Interviewer: The target is an SCP2 domain-containing protein from Agaricales: MADDLKVAGFKSSELIALLGAAFKSYSPAEKTSQIKKTNGVFEIVIKNPKGPSPAAQEAIWTIDLKKAGKVTKGKAPTGTKADVTITMDDETFMDLASGKLNGQKAFMTGKLKTKGNIMLATKLDGVLKGTKSKL

The starting minibinder is: SNLTRAERIRLLRERLLKRFADEFDGYLAEVRARAAGKEDGAEIVERTLREFRQDPFGQMYQRLKAAKDDEEFYRIIQELMSQ

Backbone model:
């Protein structure tokens, strides 16, 4: 369903839903270009330690810019290997999307943790900002 | 805390360089594990190292690692944070 990307208590989920919609609106050529430019599968883990339950303290999405060119809720599905898992809080995601923060600064200041291809962290903020200009 | 400016810079340098090393070594270990048993495994590892050398993130790490002292390290950090 169109809003299955949104998660209550996570402001970042609003932008992630917009990202998903933007990928659906890409022409085949635009999607191929974005896939070639990034060539990576991101698992994005957003923490909210103040959430009222364990389920409200973490949300996960997968951004596939290697094959599918789409955003899904949850970890990468079976048969798709995440190239990087990036963990951050809700505010950090919003700052990356708005351009207040870039991935290098976020890493240097300890605002994000990575597992996997650390070099993709610098591409994430570009992906978020580039998609914003399409919408 | 009671740390001096020099001590804060030294700790920042130690922590940041350790984080870069841990993240890169972890990634490289994962790549080597994926490459094990593949006919093109050696090329996969070499390509990853080449990408790191060409990537701005990898170049940033090499520049910070090469800083001659804590003050030069801090100056590089200030430059990067001003961008």
């Amino acid at each position: 369903m169109a809003d299955d990307l949104k998660v209550a208590g996570f402001k970042s989920s609003e932008l992630i839903a917009l990202l998903g919609a933007a990928f659906k609106s890409y022409s085949p050529a635009e999607k191929t270009s974005q896939i070639k430019k990034t060539n990576g599968v991101f698992e994005i883990v957003i923490k909210n330690p103040k959430g009222p339950s364990p389920a409200a303290q973490e949300a996960i999405w997968t951004i596939d810019l290697k094959k599918a060119g789409k955003v899904t809720k949850g970890k990468a599905p079976t048969g798709t290997k995440a190239d990087v898992t990036i963990t951050m809080d809700d505010e950090t995601f919003m700052d990356l999307a708005s351009g207040k923060l870039n991935g290098q600064k976020a890493f240097m200041t300890g605002k994000l943790k990575t597992k996997g291809n650390i070099m993709l962290a610098t591409k994430l903020d570009g992906v978020l900002k580039g998609t914003k200009s399409k919408l | 805390s009671n740390l001096t400016r020099a001590e804060r810079i030294r700790l920042l340098r130690e922590r940041l360089l350790k984080r870069f090393a841990d993240e890169f070594d972890g990634y490289l270990a994962e790549v080597r594990a994926r490459a094990a048993g593949k006919e093109d495994g050696a090329e996969i590892v070499e390509r990853t190292l080449r990408e790191f050398r060409q990537d701005p993130f990898g170049q940033m790490y090499q520049r910070l690692k090469a800083a001659k002292d804590d003050e030069e390290f801090y100056r590089i950090i200030q430059e990067l944070m001003s961008q």

All structures and binding outcomes here are computed rather than measured.

If the binder acquires Y27->R, which way is binding predicted to move?

Designer: Sharply downward. Binder Y27, on helix 1, lies against target G116 and N117 and hydrogen-bonds to the latter. The arginine variant cannot be placed reliably, so I can only infer that a flexible, charged chain replaces that ring poorly.

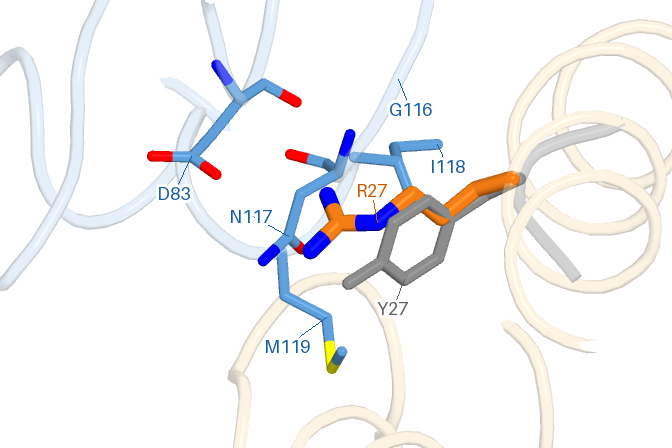
Y27->R overlaid on the earlier pose, with the old side chain gray, the new orange, and target residues including G116 and N117 blue. The close-ups each come from a single predicted structure, whose polar contacts are dashed; a bond that most other predictions lack is treated as absent in the text.

Interviewer: Would F57->M bind less well than the baseline, our best design so far?

Designer: No, it is predicted to bind better, and becomes the baseline. On helix 3, methionine keeps phenylalanine's contacts with target F107, I118 and T122, while binder L16 gains target F107 and binder I77 gains target M108. A flexible hydrophobic chain may let the surfaces settle together.

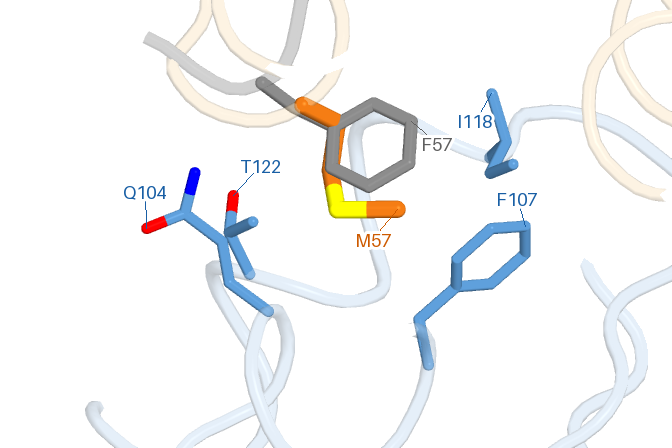
F57->M beside target F107, I118 and T122.

Interviewer: What affinity change is expected for E23->P + M57->F?

Designer: A decrease. Proline loses glutamate's hydrogen bonds to target T114 and may strain helix 1. Phenylalanine reaches more target residues, adding G103 and Q104, but undoes the previous favorable swap.

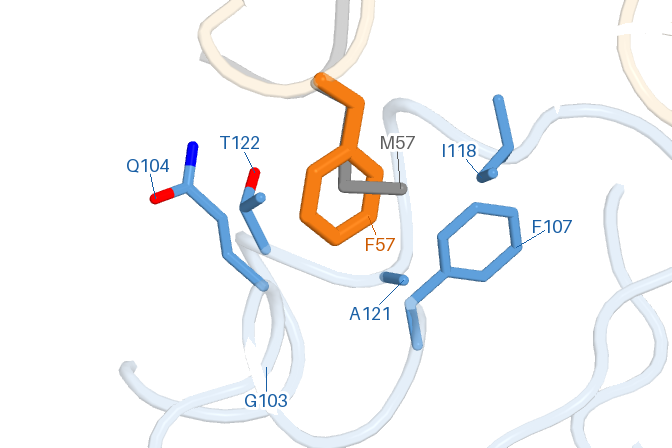
M57->F beside target G103, Q104 and F107.

Interviewer: Would you expect L12->W + Y27->S to destabilise the complex?

Designer: Yes, likely severely. On helix 1, tryptophan gains a hydrogen bond to target M108's backbone. Serine bonds to target G116's backbone but loses tyrosine's packing and its bond to target N117, which the new bonds apparently cannot offset.

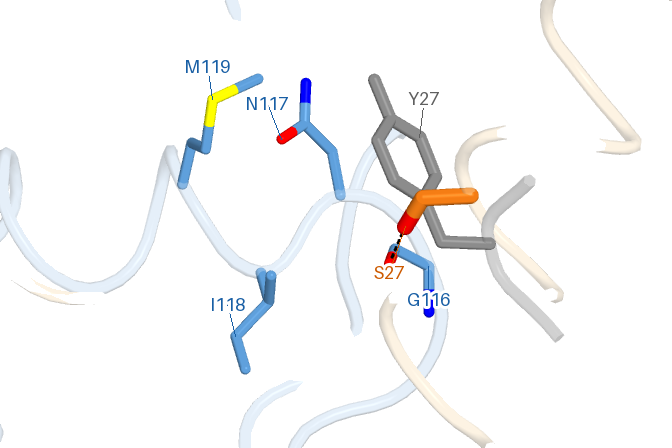
Y27->S beside target G116 and N117.

Interviewer: Where would binding go with E23->L + M81->S?

Designer: Far down, by prediction. Leucine touches target F107 and I118 but cannot hydrogen-bond to T114. Serine, on helix 4, keeps target K105 but loses M108 and T109. Either loss could matter.

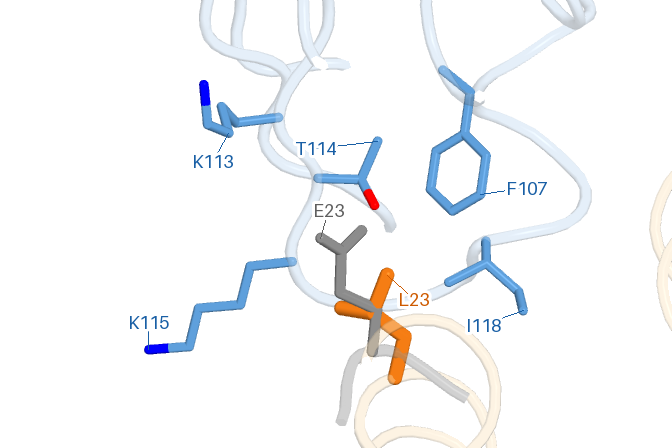
E23->L beside target F107, T114 and I118.

Interviewer: Would F20->W + D55->Y bind less well?

Designer: Yes, much less well in the model. Tyrosine keeps the binder loop's contact with target M119. Tryptophan, on helix 1, touches target M108 as well as F107, while binder L16 loses both, suggesting that the larger ring crowds its neighbours.

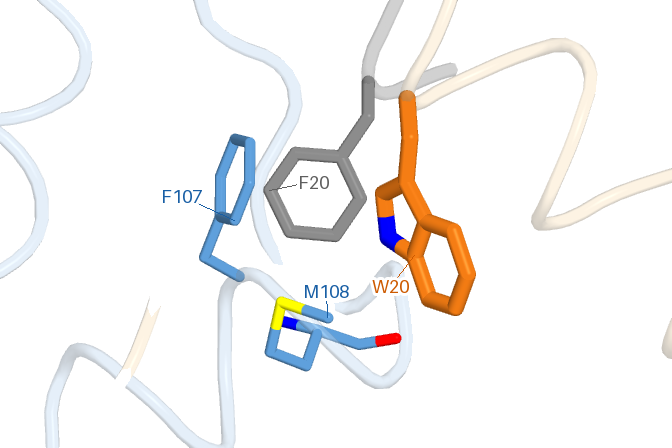
F20->W beside target F107 and M108.

Interviewer: What is the expected affinity change for F20->P + E51->I?

Designer: A large decrease. Proline still meets target F107, and isoleucine, on helix 2, still meets target M119. However, binder I77 and M81 lose target M108, perhaps because proline distorts helix 1 and shifts the fit.

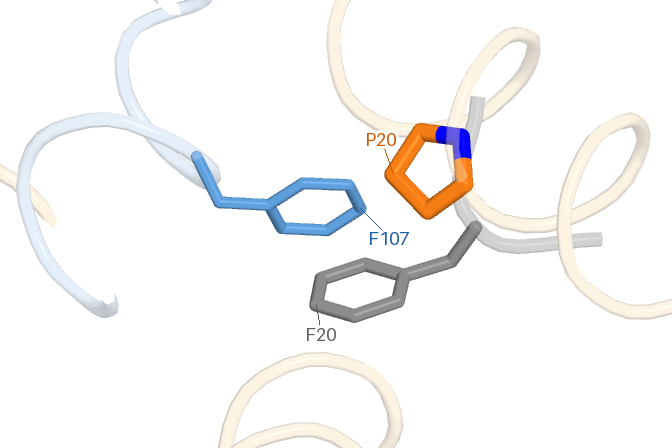
F20->P beside target F107.

Interviewer: Would E23->Q + R63->K destabilise the complex?

Designer: Yes, that is the prediction. Glutamine preserves the hydrogen bonds to target T114, and binder position 63, on helix 3, has no lasting contact either way. Binder R19 loses a bond to target L112's backbone, but the contacts otherwise explain little.

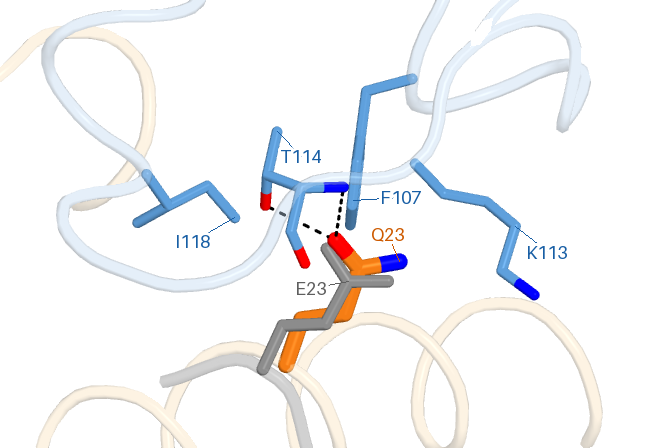
E23->Q beside target F107 and T114.

Interviewer: If the baseline acquires E23->A + I77->Y, which way does binding move?

Designer: Upward in the model, so both swaps carry forward. Alanine stays against target F107 while giving up the T114 bonds, which are thus dispensable here. On helix 4, isoleucine's contact with target M108 gives way to tyrosine grazing T109. Binder R19 and F20 now engage target M108, so the gain may come from repacking, though neither swap can be credited alone.

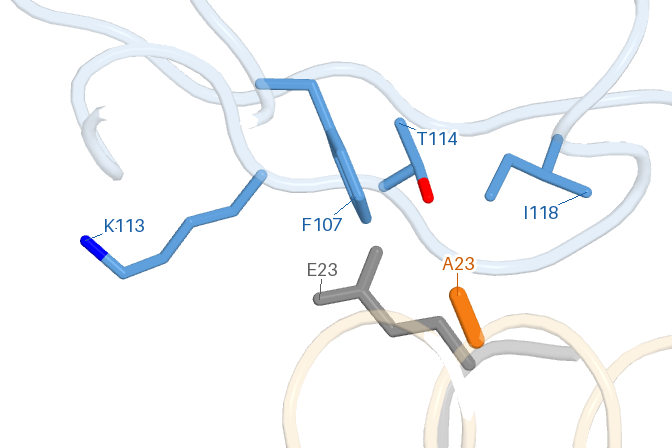
E23->A beside target F107 and T114.

Interviewer: Would R19->S + D55->I bind less well than this baseline?

Designer: Yes, predicted binding is far weaker. Arginine, on helix 1, lies against target F107 and G110 and hydrogen-bonds to M108's backbone, whereas short serine only brushes F107. Isoleucine retains target M119, so I suspect the loss of arginine's reach.

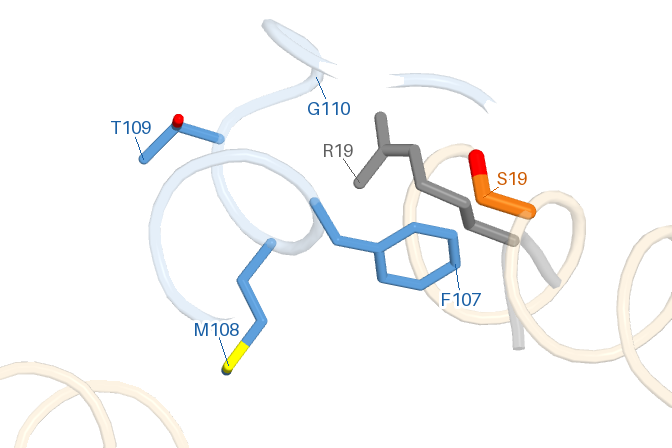
R19->S beside target F107, M108 and G110.

Interviewer: What affinity change do you expect from M57->E + L64->V?

Designer: A decrease. Glutamate keeps target T122 but loses F107 and I118, plausibly because a charge suits those hydrophobic residues poorly. Valine, also on helix 3, loses leucine's faint contact with target M108.

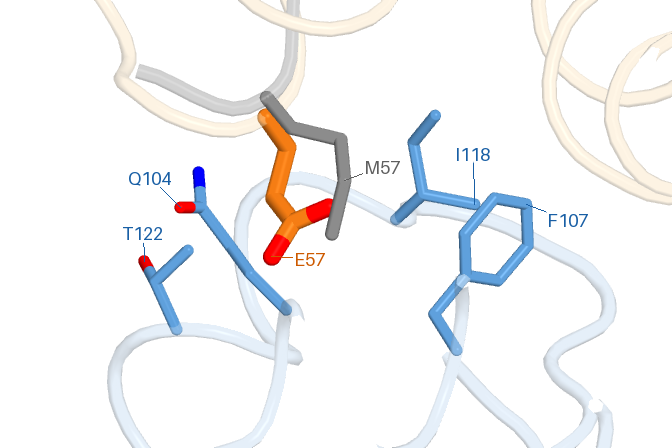
M57->E beside target F107, I118 and T122.

Interviewer: Would you expect M81->Y + Q83->W to destabilise the complex?

Designer: Yes, most likely. Methionine nestles against target K105, M108 and T109, and its backbone hydrogen-bonds to K105. Tyrosine merely skims that lysine, and the terminal tryptophan, like glutamine before it, makes only glancing contact. The rings seem to add bulk without fitting.

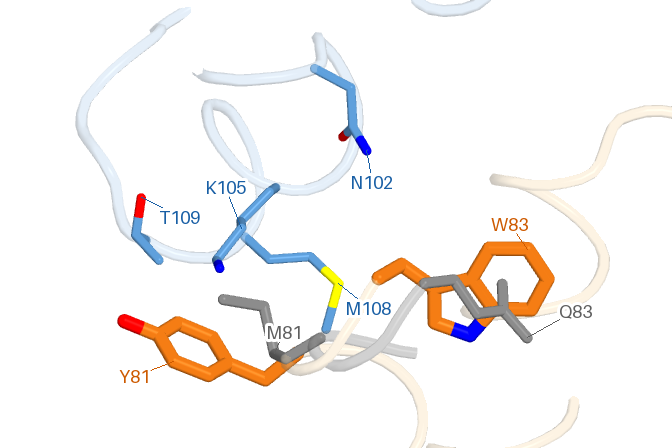
M81->Y + Q83->W beside target N102, K105, M108 and T109.

Interviewer: Which direction would binding take with F20->W + L80->F?

Designer: Downward, by prediction. Tryptophan adds target I118 to F107 and M108. On helix 4, however, phenylalanine trades leucine's packing against target M108 for marginal contacts, and binder M81 loses target T109. The larger pair may fit less closely.

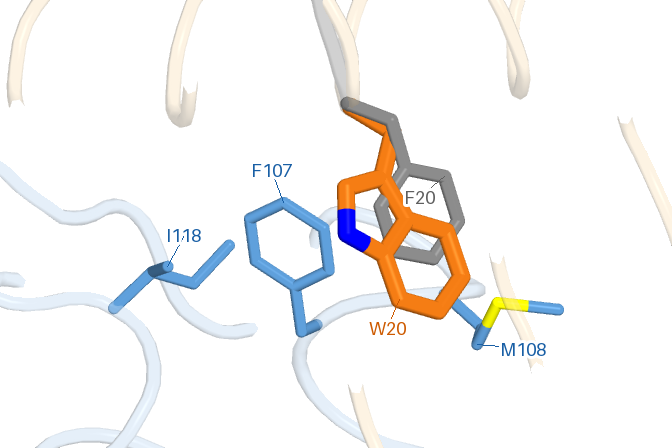
F20->W beside target F107, M108 and I118.

Interviewer: Would A23->Q + M57->S weaken binding?

Designer: Yes, greatly, as modelled. Glutamine restores the hydrogen bonds to target T114, but serine loses target F107 and I118 and hardly reaches T122. Covering that hydrophobic patch appears to matter more than those bonds.

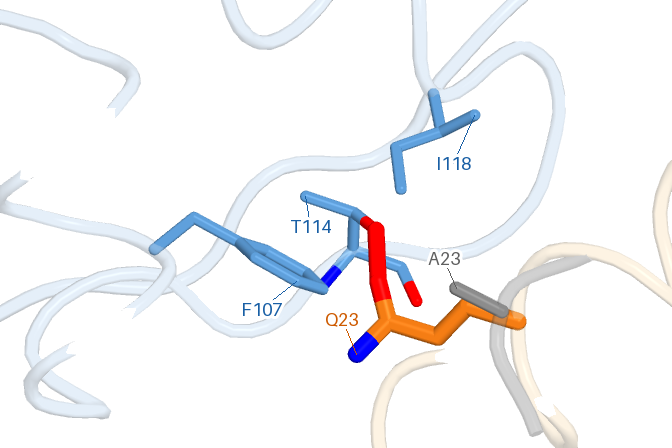
A23->Q beside target F107, T114 and I118.

Interviewer: What is the expected affinity change for R19->V + E30->R?

Designer: A decrease. Valine keeps target F107 but loses G110 and the bond to M108's backbone, which its side chain cannot make. Binder position 30, further along helix 1, stays peripheral, although its charge reversal could also contribute.

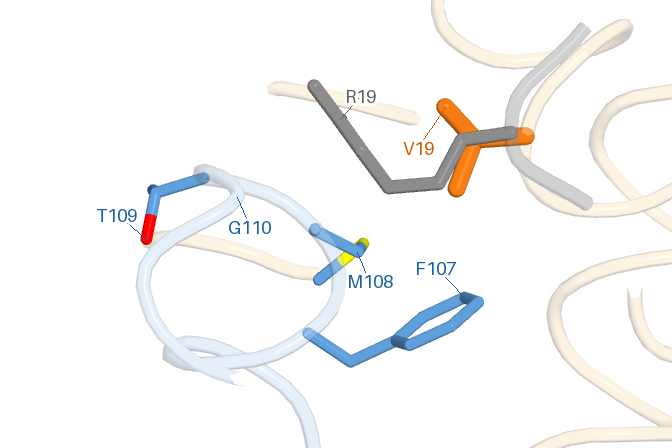
R19->V beside target F107, M108 and G110.

Interviewer: Would Y27->S alone destabilise the complex?

Designer: Yes, it is predicted to. Serine hydrogen-bonds to the backbones of target G116 and I118 but loses tyrosine's packing and its bond to target N117. This single swap suggests that small polar contacts cannot replace the ring.

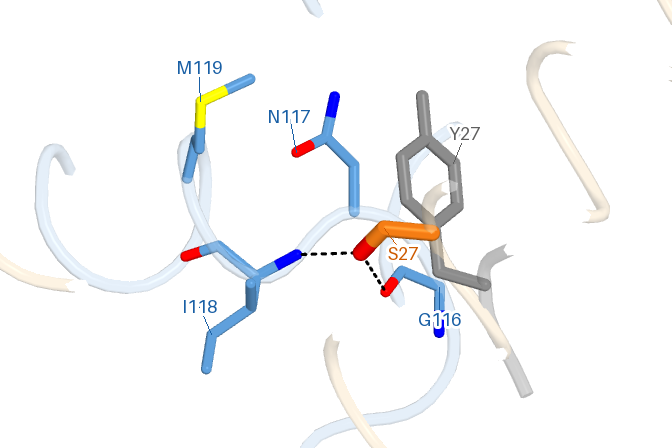
Y27->S beside target G116, N117 and I118.

Interviewer: With F52->M + Y61->F, where does binding move?

Designer: Upward in the prediction, making this the baseline. Methionine, on helix 2, rests on target M119 as phenylalanine does, and binder position 61, on helix 3, has no persistent target contact before or after. The contacts don't explain the gain or show which swap supplies it.

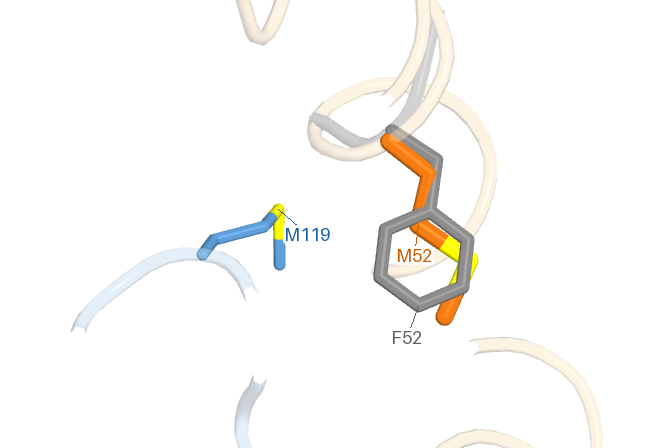
F52->M beside target M119.

Interviewer: Would Q83->E bind less well?

Designer: No, predicted binding is about the same, and the baseline stays. The binder's last residue trades a backbone hydrogen bond to target K105 for a light touch. Despite the opposite charges, no salt bridge appears.

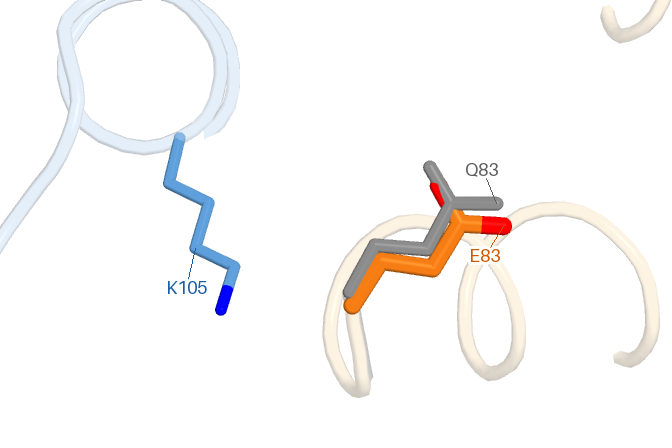
Q83->E beside target K105.

Interviewer: What affinity change is expected for F20->Y + M52->I?

Designer: None to speak of, so neither is kept. Tyrosine retains target F107 and M108, and isoleucine retains target M119, though binder E51 loses it. A similar ring and another hydrophobic chain seem tolerated together.

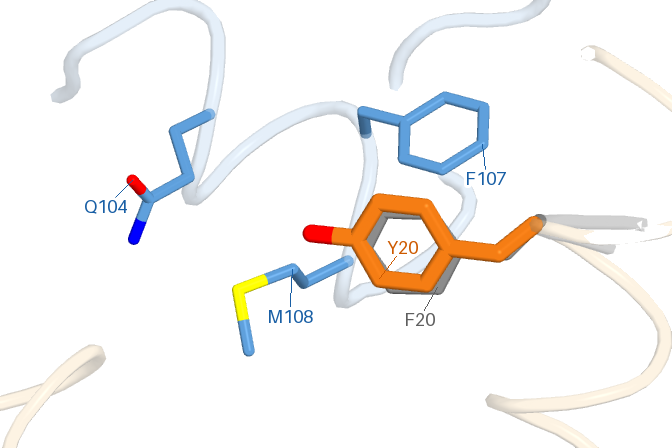
F20->Y beside target F107 and M108.

Interviewer: Which design is best overall?

Designer: The one carrying E23->A + F52->M + M57 in place of F57, together with Y61->F + I77->Y. It is predicted to bind far better than the start, with a confidently modelled interface: SNLTRAERIRLLRERLLKRFADAFDGYLAEVRARAAGKEDGAEIVERTLREMRQDPMGQMFQRLKAAKDDEEFYRIYQELMSQ

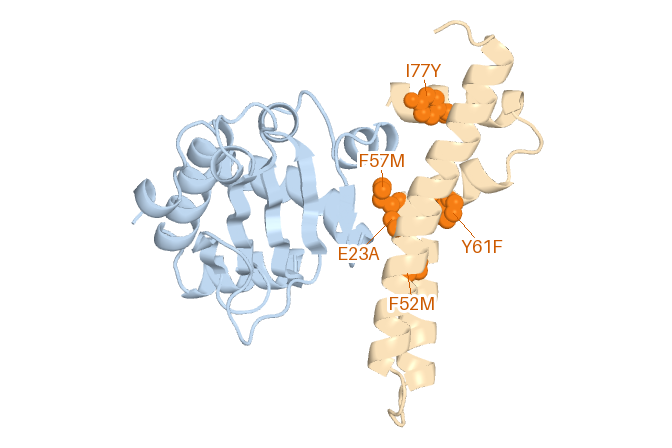
The final complex, with the target pale blue, the binder pale orange and side chains differing from the start as orange spheres.

Interviewer: What does this target want from a binder?

Designer: The predictions favor close hydrophobic cover of target F107, M108, I118 and M119. Single swaps give the clearest evidence: flexible methionine at binder position 57, and tyrosine at 27 against the target's G116 and N117 loop.

Paired swaps suggest keeping binder R19 for its reach to the target backbone, a phenylalanine-sized ring at 20, and L80 and M81 against target M108. Binder position 23 can be small, at least alongside Y77, and methionine or isoleucine at 52 can cover target M119.

The predictions disfavor serine or arginine at binder position 27. Less certainly, since these come in pairs, they disfavor proline in helix 1, polar or charged residues at 57, tryptophan at 20 and aromatic rings at 80 or 81. Added hydrogen bonds repeatedly fail to compensate for lost packing.